# Mutating a minibinder against a C. elegans PH domain-containing protein

Our target is a PH domain-containing protein from Caenorhabditis elegans, possibly just one domain of it: MLTFEFNNKESRFADLGEARDWLEKLEEEIALIMGMQEHCSRPTLTPKESAKNKAVVNYSAATLATLQRKKSEFEIFLKNAEDTLATVSSP

We begin with this 80-residue minibinder: RRLEVRFRSPDDGRRYEVDIDEDDDRALVVVRDRDDNLYFVAFLARDRDGDWVGRAFRNNDDDDFDAWDVRFKRITYRRR

Folding the sequences together gives this model.
Amino acid sequence: MLTFEFNNKESRFADLGEARDWLEKLEEEIALIMGMQEHCSRPTLTPKESAKNKAVVNYSAATLATLQRKKSEFEIFLKNAEDTLATVSSP
Amino acid sequence: RRLEVRFRSPDDGRRYEVDIDEDDDRALVVVRDRDDNLYFVAFLARDRDGDWVGRAFRNNDDDDFDAWDVRFKRITYRRR
Repeated sequence: MLTFEFNNKESRFADLGEARDWLEKLEEEIALIMGMQEHCSRPTLTPKESAKNKAVVNYSAATLATLQRKKSEFEIFLKNAEDTLATVSSP
Repeated sequence: RRLEVRFRSPDDGRRYEVDIDEDDDRALVVVRDRDDNLYFVAFLARDRDGDWVGRAFRNNDDDDFDAWDVRFKRITYRRR
């Protein structure tokens, strides 16, 4: 049983495989938001479209930063879990 | 390629304005309340059947967000 805590919320994984699958989903969420922000960075025809795109980028900035921090912490968690299992399970 | 649609949220019964900004492959959905505050955003891709499929997210008070799957049929709107 592996337990990861982020922002006072707990995630539990039966094994490293489940944890890696969860990381993959987290990476997909980050990619979606980055792709959305890239879409908003394209040239626009009107100031109204430009303002809308800026609002979307601003709205998603804290979410993206939080997800990127969550990913960084989770990668450390996974590394520590992998190292612990390698230490204990040596034949 | 803007489409303005109003919807009434099942969560609170309020009206929201929906702005859809699309190019060939992607669509940005921006939903605002009456005060022009963002309620949620979604980023979609067109699937092989011509439907827009993707995810929506809404910031919450805990430095986190709620996210859900969305699908818009070519002539229909799918609610979460």

The site is mostly helical. The target's Leu32, Met36, Val56 and Tyr59 form a hydrophobic middle, bordered by His39, Arg42 and Lys52 at one end and by Glu29, Thr63, Thr66 and Leu67 at the other. The binder meets it mainly with its strands.

Every structure and outcome here is computed, and none is measured. Each mutant is compared with the parent, the best design up to that point.

## R34D

With R34D, predicted binding is unchanged. Position 34 lies in a binder loop, where neither arginine nor aspartate holds a steady contact with the target, which may be why the charge reversal passes unnoticed. We keep the parent.

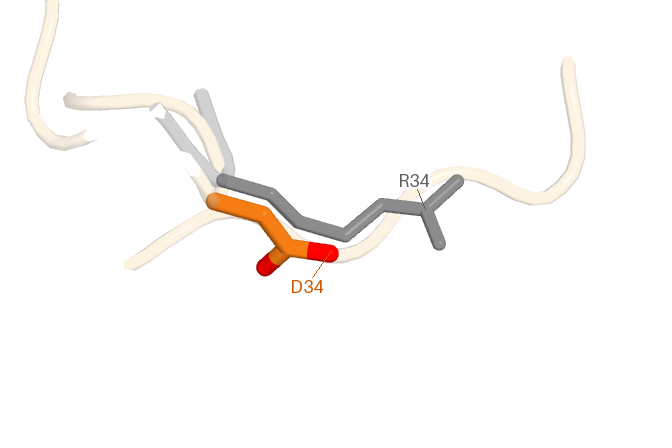
R34D, with no target residue near enough to draw; close-ups show the old side chain in gray, the new one in orange and target residues in blue. Throughout, dashed lines are the polar contacts of just the one model drawn; a bond that most other predictions lack is treated as absent in the text.

## V41F/F43W

V41F/F43W is predicted to improve binding. Both positions are on the binder's fourth strand. Val41 touches the target's Met36, Val56 and Tyr59, whereas Phe41 exchanges Val56 for Ser60. Trp43 covers the same target residues as Phe43: Leu32, Gly35, Met36 and His39.

Glycine has no side chain, so the target's Gly35 plausibly leaves room for a broad ring. Larger aromatics may bury more of this surface, though we cannot divide the credit between them. This mutant becomes the parent.

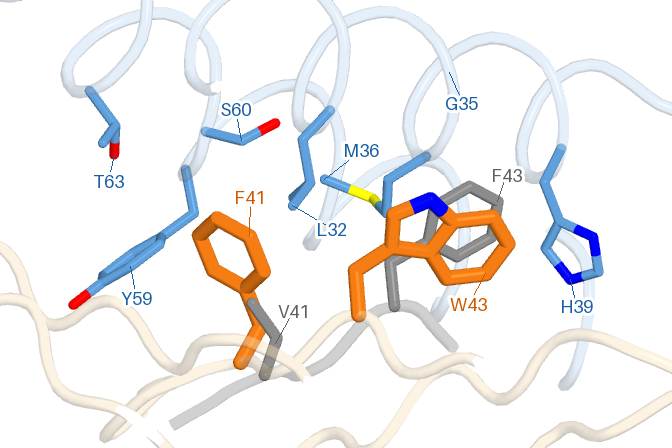
V41F/F43W beside the target's Leu32, Gly35, Met36, His39, Tyr59, Ser60 and Thr63.

## W43V/N59I

W43V/N59I is strongly disfavored by the calculation, which cannot place the binder with confidence. In the parent, Trp43 covers the patch around the target's Gly35, and the binder's Asn59, on strand five, hydrogen-bonds to the target's Tyr59 and Thr63. Valine is much smaller than tryptophan, and isoleucine's side chain cannot hydrogen-bond. Either loss could be responsible, and both mutations are dropped.

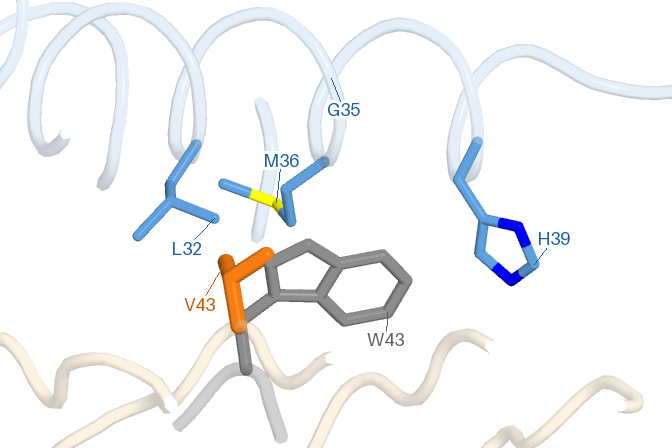
W43V with the target's Leu32, Gly35, Met36 and His39.

## R2S/R55K

The calculation is indifferent to R2S/R55K. The binder's Arg2, in a loop, rests against the target's Glu49 but also sits near the positive Lys52. Serine removes that like-charge pairing and only grazes Glu49. On strand five, Lys55 preserves the salt bridge that Arg55 makes with the target's Glu29. The changes may simply be mild or offsetting, and the parent stays.

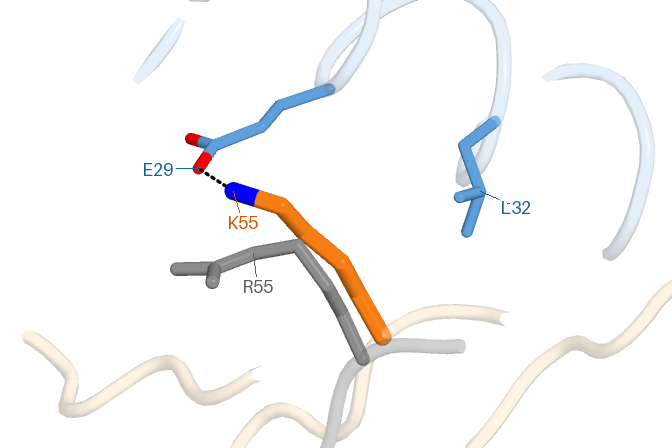
R55K near the target's Glu29 and Leu32.

## R32W

Predicted binding is improved by R32W. On the binder's third strand, Arg32 only brushes the target's Lys52, while Trp32 lies against both Lys52 and Ala55. A lysine has a long hydrocarbon stem, so a neutral ring probably makes a better neighbor than another positive charge. We carry Trp32 forward.

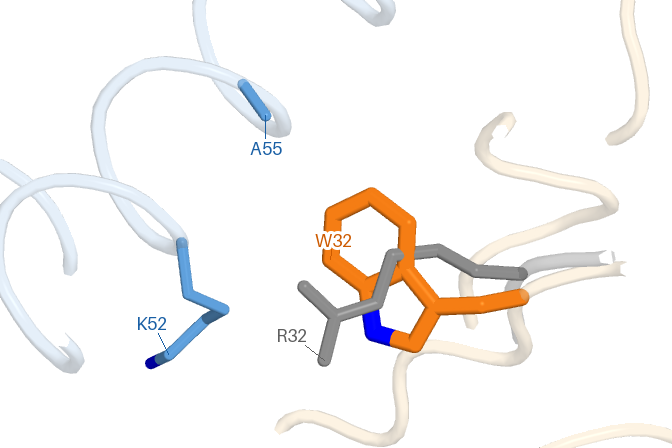
R32W beside the target's Lys52 and Ala55.

## F65Y

F65Y leaves predicted binding about where it is. On the binder's sixth strand, either ring contacts the target's Thr63, Thr66 and Leu67. Tyrosine adds hydrogen bonds to the target's Glu29 and Lys70, but these may merely replace bonds to water. Phe65 stays.

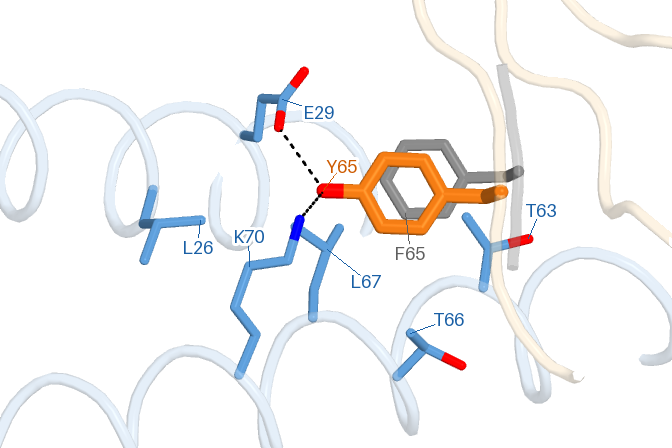
F65Y among the target's Leu26, Glu29, Thr63, Thr66, Leu67 and Lys70.

## L28M/R55E

The L28M/R55E mutant is predicted to bind better. On strand three, Leu28 touches the target's Met36 and Val56, and the longer, flexible Met28 also reaches Cys40. The binder's Glu55 still lies against the target's Glu29, but a salt bridge has become a pairing of like charges. Elsewhere, the binder's Asp19 picks up the target's His39 and Lys52, while its Asp21 lets go of Lys52.

The methionine is easier to rationalize than the glutamate, but this mutant cannot separate them. Both enter the parent.

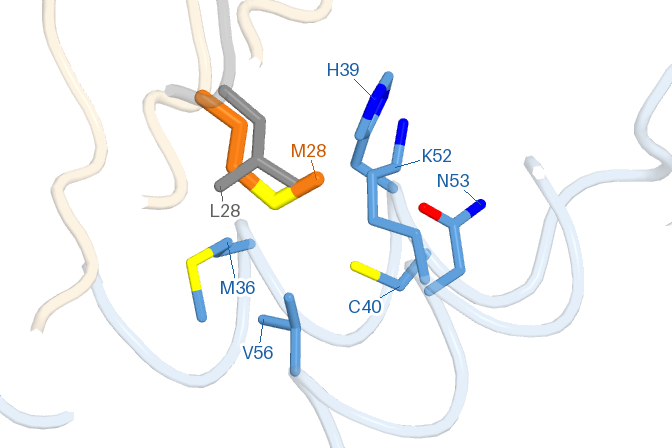
L28M with the target's Met36, His39, Cys40, Lys52, Asn53 and Val56.

## R34A

R34A is predicted to impair binding. Neither residue has a steady target contact from this binder loop, and aspartate was tolerated here in an earlier parent. The binder's Arg2 shifts from the target's Leu45 to Glu49, but the contacts do not really explain the result. We retain Arg34.

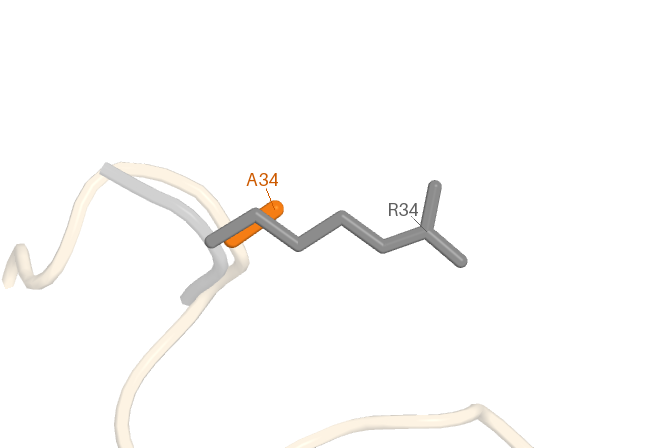
R34A, with no target residue close enough to be shown.

## D62G

With D62G, predicted binding is reduced. Asp62, in a binder loop, makes only a glancing contact with the target's Asn7, and glycine makes no lasting one. So small a loss is a thin explanation, and glycine may instead loosen the loop leading into strand six. Asp62 stays.

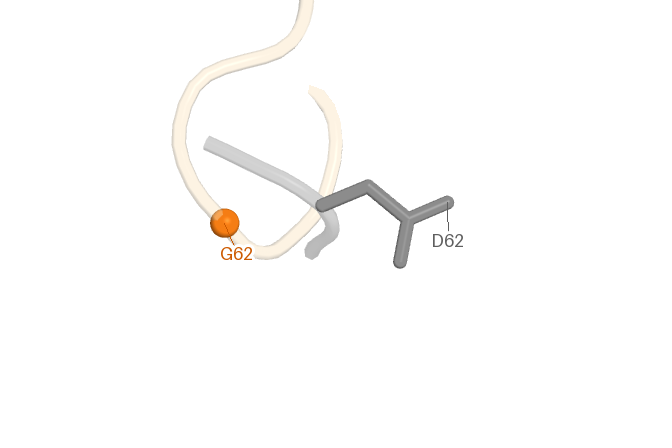
D62G, where no target residue lies within drawing range.

## V30D/W43F

Predicted binding falls sharply with V30D/W43F, and no reliable bound arrangement emerges. In the parent, Val30 on strand three meets the target's Val56, and Trp43 spans Leu32, Gly35, Met36 and His39. The starting design forms a modelled interface with Phe43, so suspicion falls on Asp30, which would put a charge against a hydrophobic side chain. That remains an inference, and we keep neither mutation.

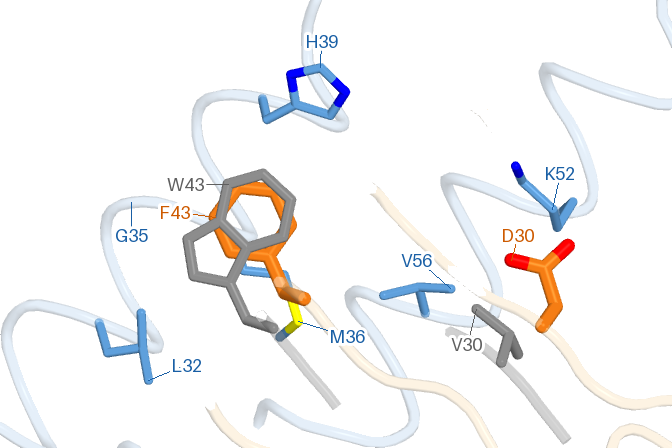
V30D/W43F with the target's Leu32, Gly35, Met36, His39, Lys52 and Val56.

## M28L

The reversion M28L is predicted to bind far worse. Leucine keeps the target's Met36 and Val56 but loses Cys40, and the binder's Asp19 gives up its bonds to the target's His39 and Lys52. This isolates position 28: with Glu55 present, methionine matters a great deal, perhaps because its reach helps seat the neighboring strand. Met28 remains.

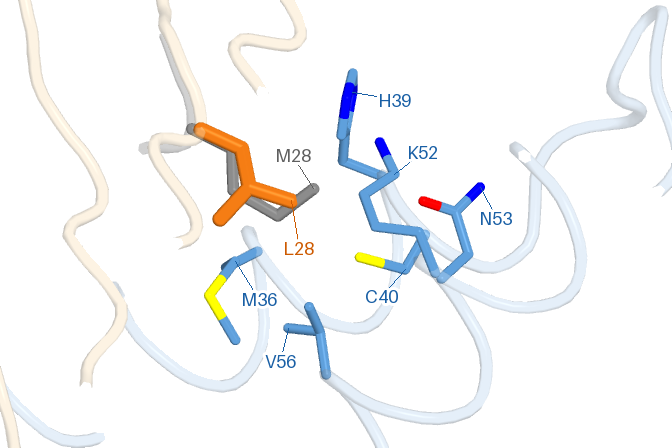
M28L amid the target's Met36, His39, Cys40, Lys52, Asn53 and Val56.

## L38I

The calculation disfavors L38I. From a binder loop, Leu38 touches the target's Val56 and Tyr59, and isoleucine adds Ala55. Farther away, however, the binder's Asp19 loses its hydrogen bond to the target's His39, and its Asp21 loses a salt bridge to Arg42. Branching next to the backbone may nudge the binder out of its fit. We keep leucine.

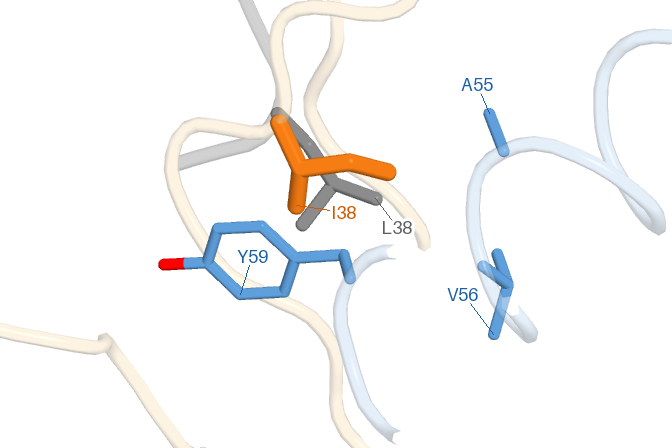
L38I against the target's Ala55, Val56 and Tyr59.

## M28F

M28F is predicted to impair binding severely. Phenylalanine reaches the same target residues as methionine, Met36, Cys40 and Val56, so touching Cys40 is not enough. Meanwhile the binder's Asp21 loses contact with the target's His39 and Arg42. Taken with leucine, this suggests a space suited to a slim, flexible chain rather than a branch or a rigid ring. The parent stands.

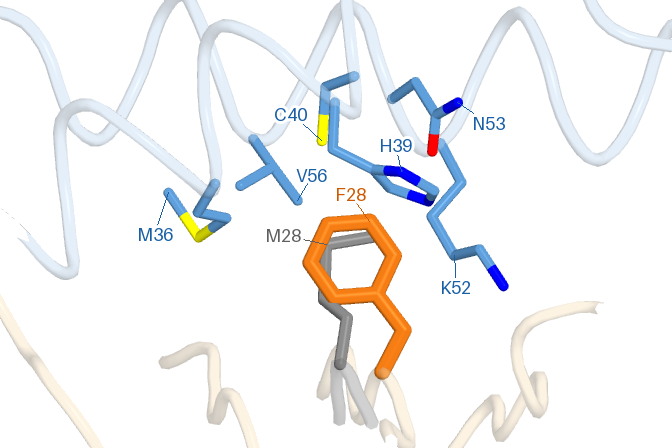
M28F surrounded by the target's Met36, His39, Cys40, Lys52, Asn53 and Val56.

## E55K/F65Y

For E55K/F65Y, predicted binding is reduced. Where Glu55 faces a like charge, the binder's Lys55 forms a salt bridge with the target's Glu29 and touches Leu32. Tyr65 keeps the phenylalanine's contacts and also hydrogen-bonds to Glu29. Against these gains, hydrogen bonds are lost from the binder's Asp19 to the target's His39 and from its Asp63 to Thr66. We cannot yet assign the cost, and both mutations are discarded.

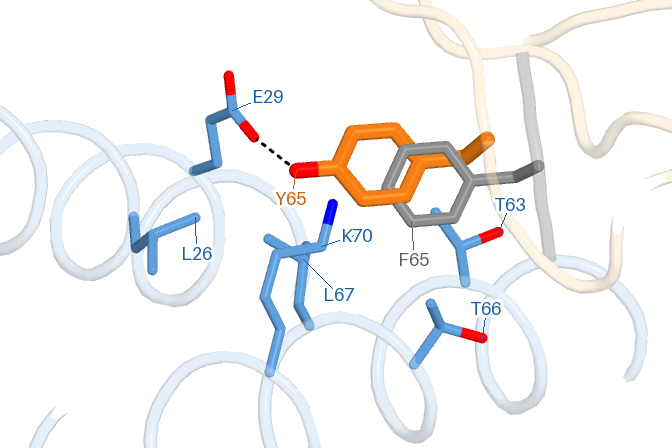
F65Y near the target's Leu26, Glu29, Thr63, Thr66, Leu67 and Lys70.

## E55K

E55K alone is predicted to bind worse, so the lysine could account for the previous outcome. It again gains the salt bridge to the target's Glu29 and the contact with Leu32. Yet the binder's Asp19 loses its hydrogen bond to the target's His39, and its Asp21 loses Arg42. The local charges predict the opposite result, and perhaps the attraction draws the binder away from a better overall position. Glu55 stays.

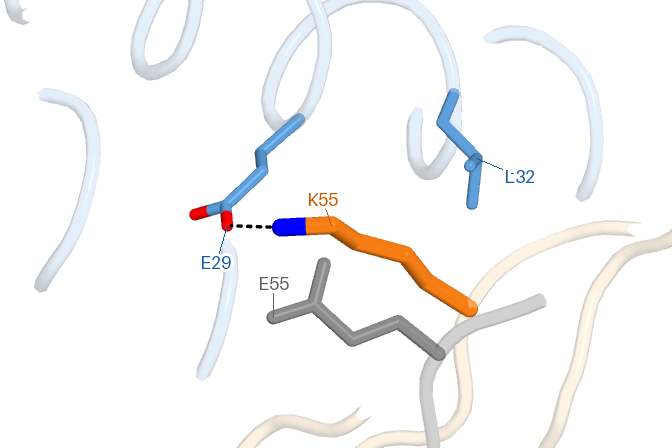
E55K beside the target's Glu29 and Leu32.

## D19T/F41S

D19T/F41S greatly reduces predicted binding, leaving the binder's placement uncertain. In the parent, Asp19 on strand two bonds to the target's His39 and Lys52, while Phe41 sits among Ile33, Met36, Tyr59, Ser60 and Thr63. Threonine removes the charge, and serine probably leaves a hollow in the hydrophobic center. Either could be costly, and neither is kept.

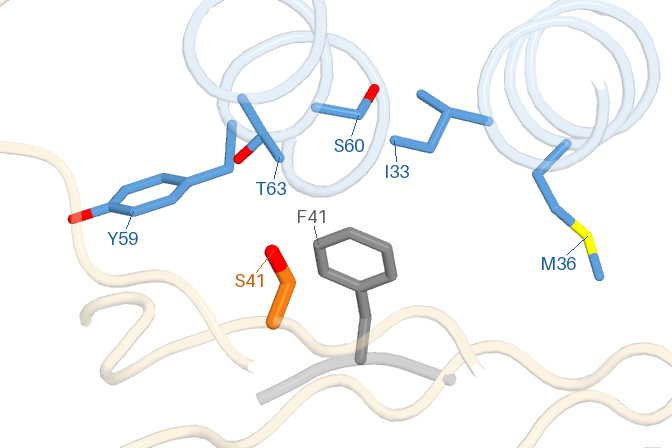
F41S with the target's Ile33, Met36, Tyr59, Ser60 and Thr63.

## R2N/L38I

The calculation heavily disfavors R2N/L38I. The binder's Arg2 leans on the target's Leu45, whereas Asn2 just skims Glu49. Ile38 touches the target's Ala55 and Tyr59 but loses Val56, and the binder's bonds from Asp19 to His39 and from Asp21 to Arg42 disappear. L38I alone costs less, so Asn2 seems to add to the damage, although serine was tolerated there in an earlier double mutant. The parent is retained.

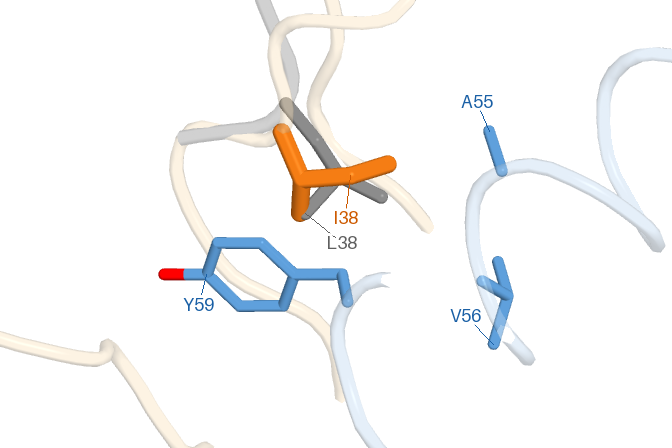
L38I next to the target's Ala55, Val56 and Tyr59.

## D21E/F65Y

D21E/F65Y is predicted to impair binding. On strand two, the longer Glu21 keeps aspartate's hydrogen bond to the target's His39, but loses the Arg42 salt bridge and approaches the negative Glu49. The binder's Tyr65 keeps the ring's contacts and adds a hydrogen bond to the target's Lys70. Since F65Y was neutral in an earlier parent, Glu21 is the likelier cause, though it is not tested alone. Neither is adopted.

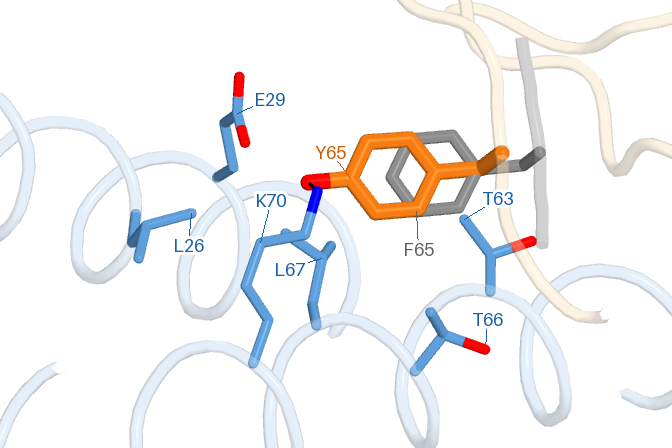
F65Y alongside the target's Leu26, Glu29, Thr63, Thr66, Leu67 and Lys70.

## The resulting design

The best design overall carries L28M/R32W/V41F/F43W/R55E, and is predicted to bind far better than the start, with a confidently modelled interface: RRLEVRFRSPDDGRRYEVDIDEDDDRAMVVVWDRDDNLYFFAWLARDRDGDWVGEAFRNNDDDDFDAWDVRFKRITYRRR

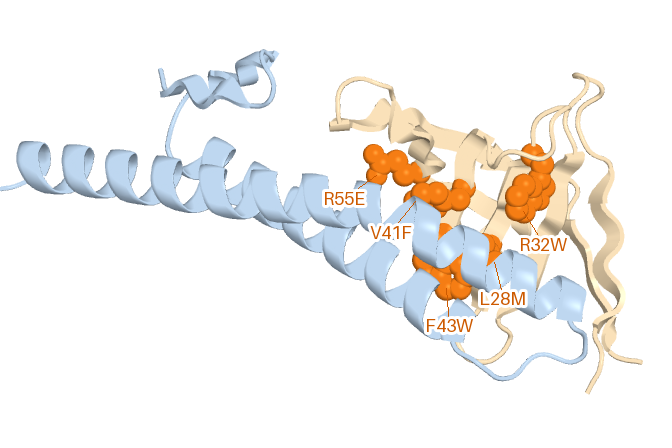
The final complex, with the target in pale blue, the binder in pale orange and side chains that differ from the start as orange spheres.

## What this target wants

The predictions favor a hydrophobic center built around the target's Met36, Val56 and Tyr59. The binder supplies large aromatics at 41 and 43, favored as a pair, along with a flexible methionine at 28, valine at 30 and leucine at 38. Phe57 and Phe65 extend this surface toward the target's Thr63 and Leu67. Tryptophan is favored over arginine at binder position 32, although it shows no steady contact in the final model.

Around that center, the predictions favor keeping the binder's Asp19 and Asp21 against the target's His39, Lys52 and Arg42, and its Asn59 hydrogen-bonded to Tyr59 and Thr63. The evidence for these comes from contacts and double mutants. At binder position 55, glutamate is preferred to lysine despite the target's nearby Glu29.

The calculation disfavors leucine or phenylalanine at binder position 28, isoleucine at 38, alanine at 34 and glycine at 62. It fares very badly with double mutants that put a small or charged residue into the center. Finally, it does not reliably reward an extra hydrogen bond or salt bridge, so judge each one by what happens across the rest of the interface.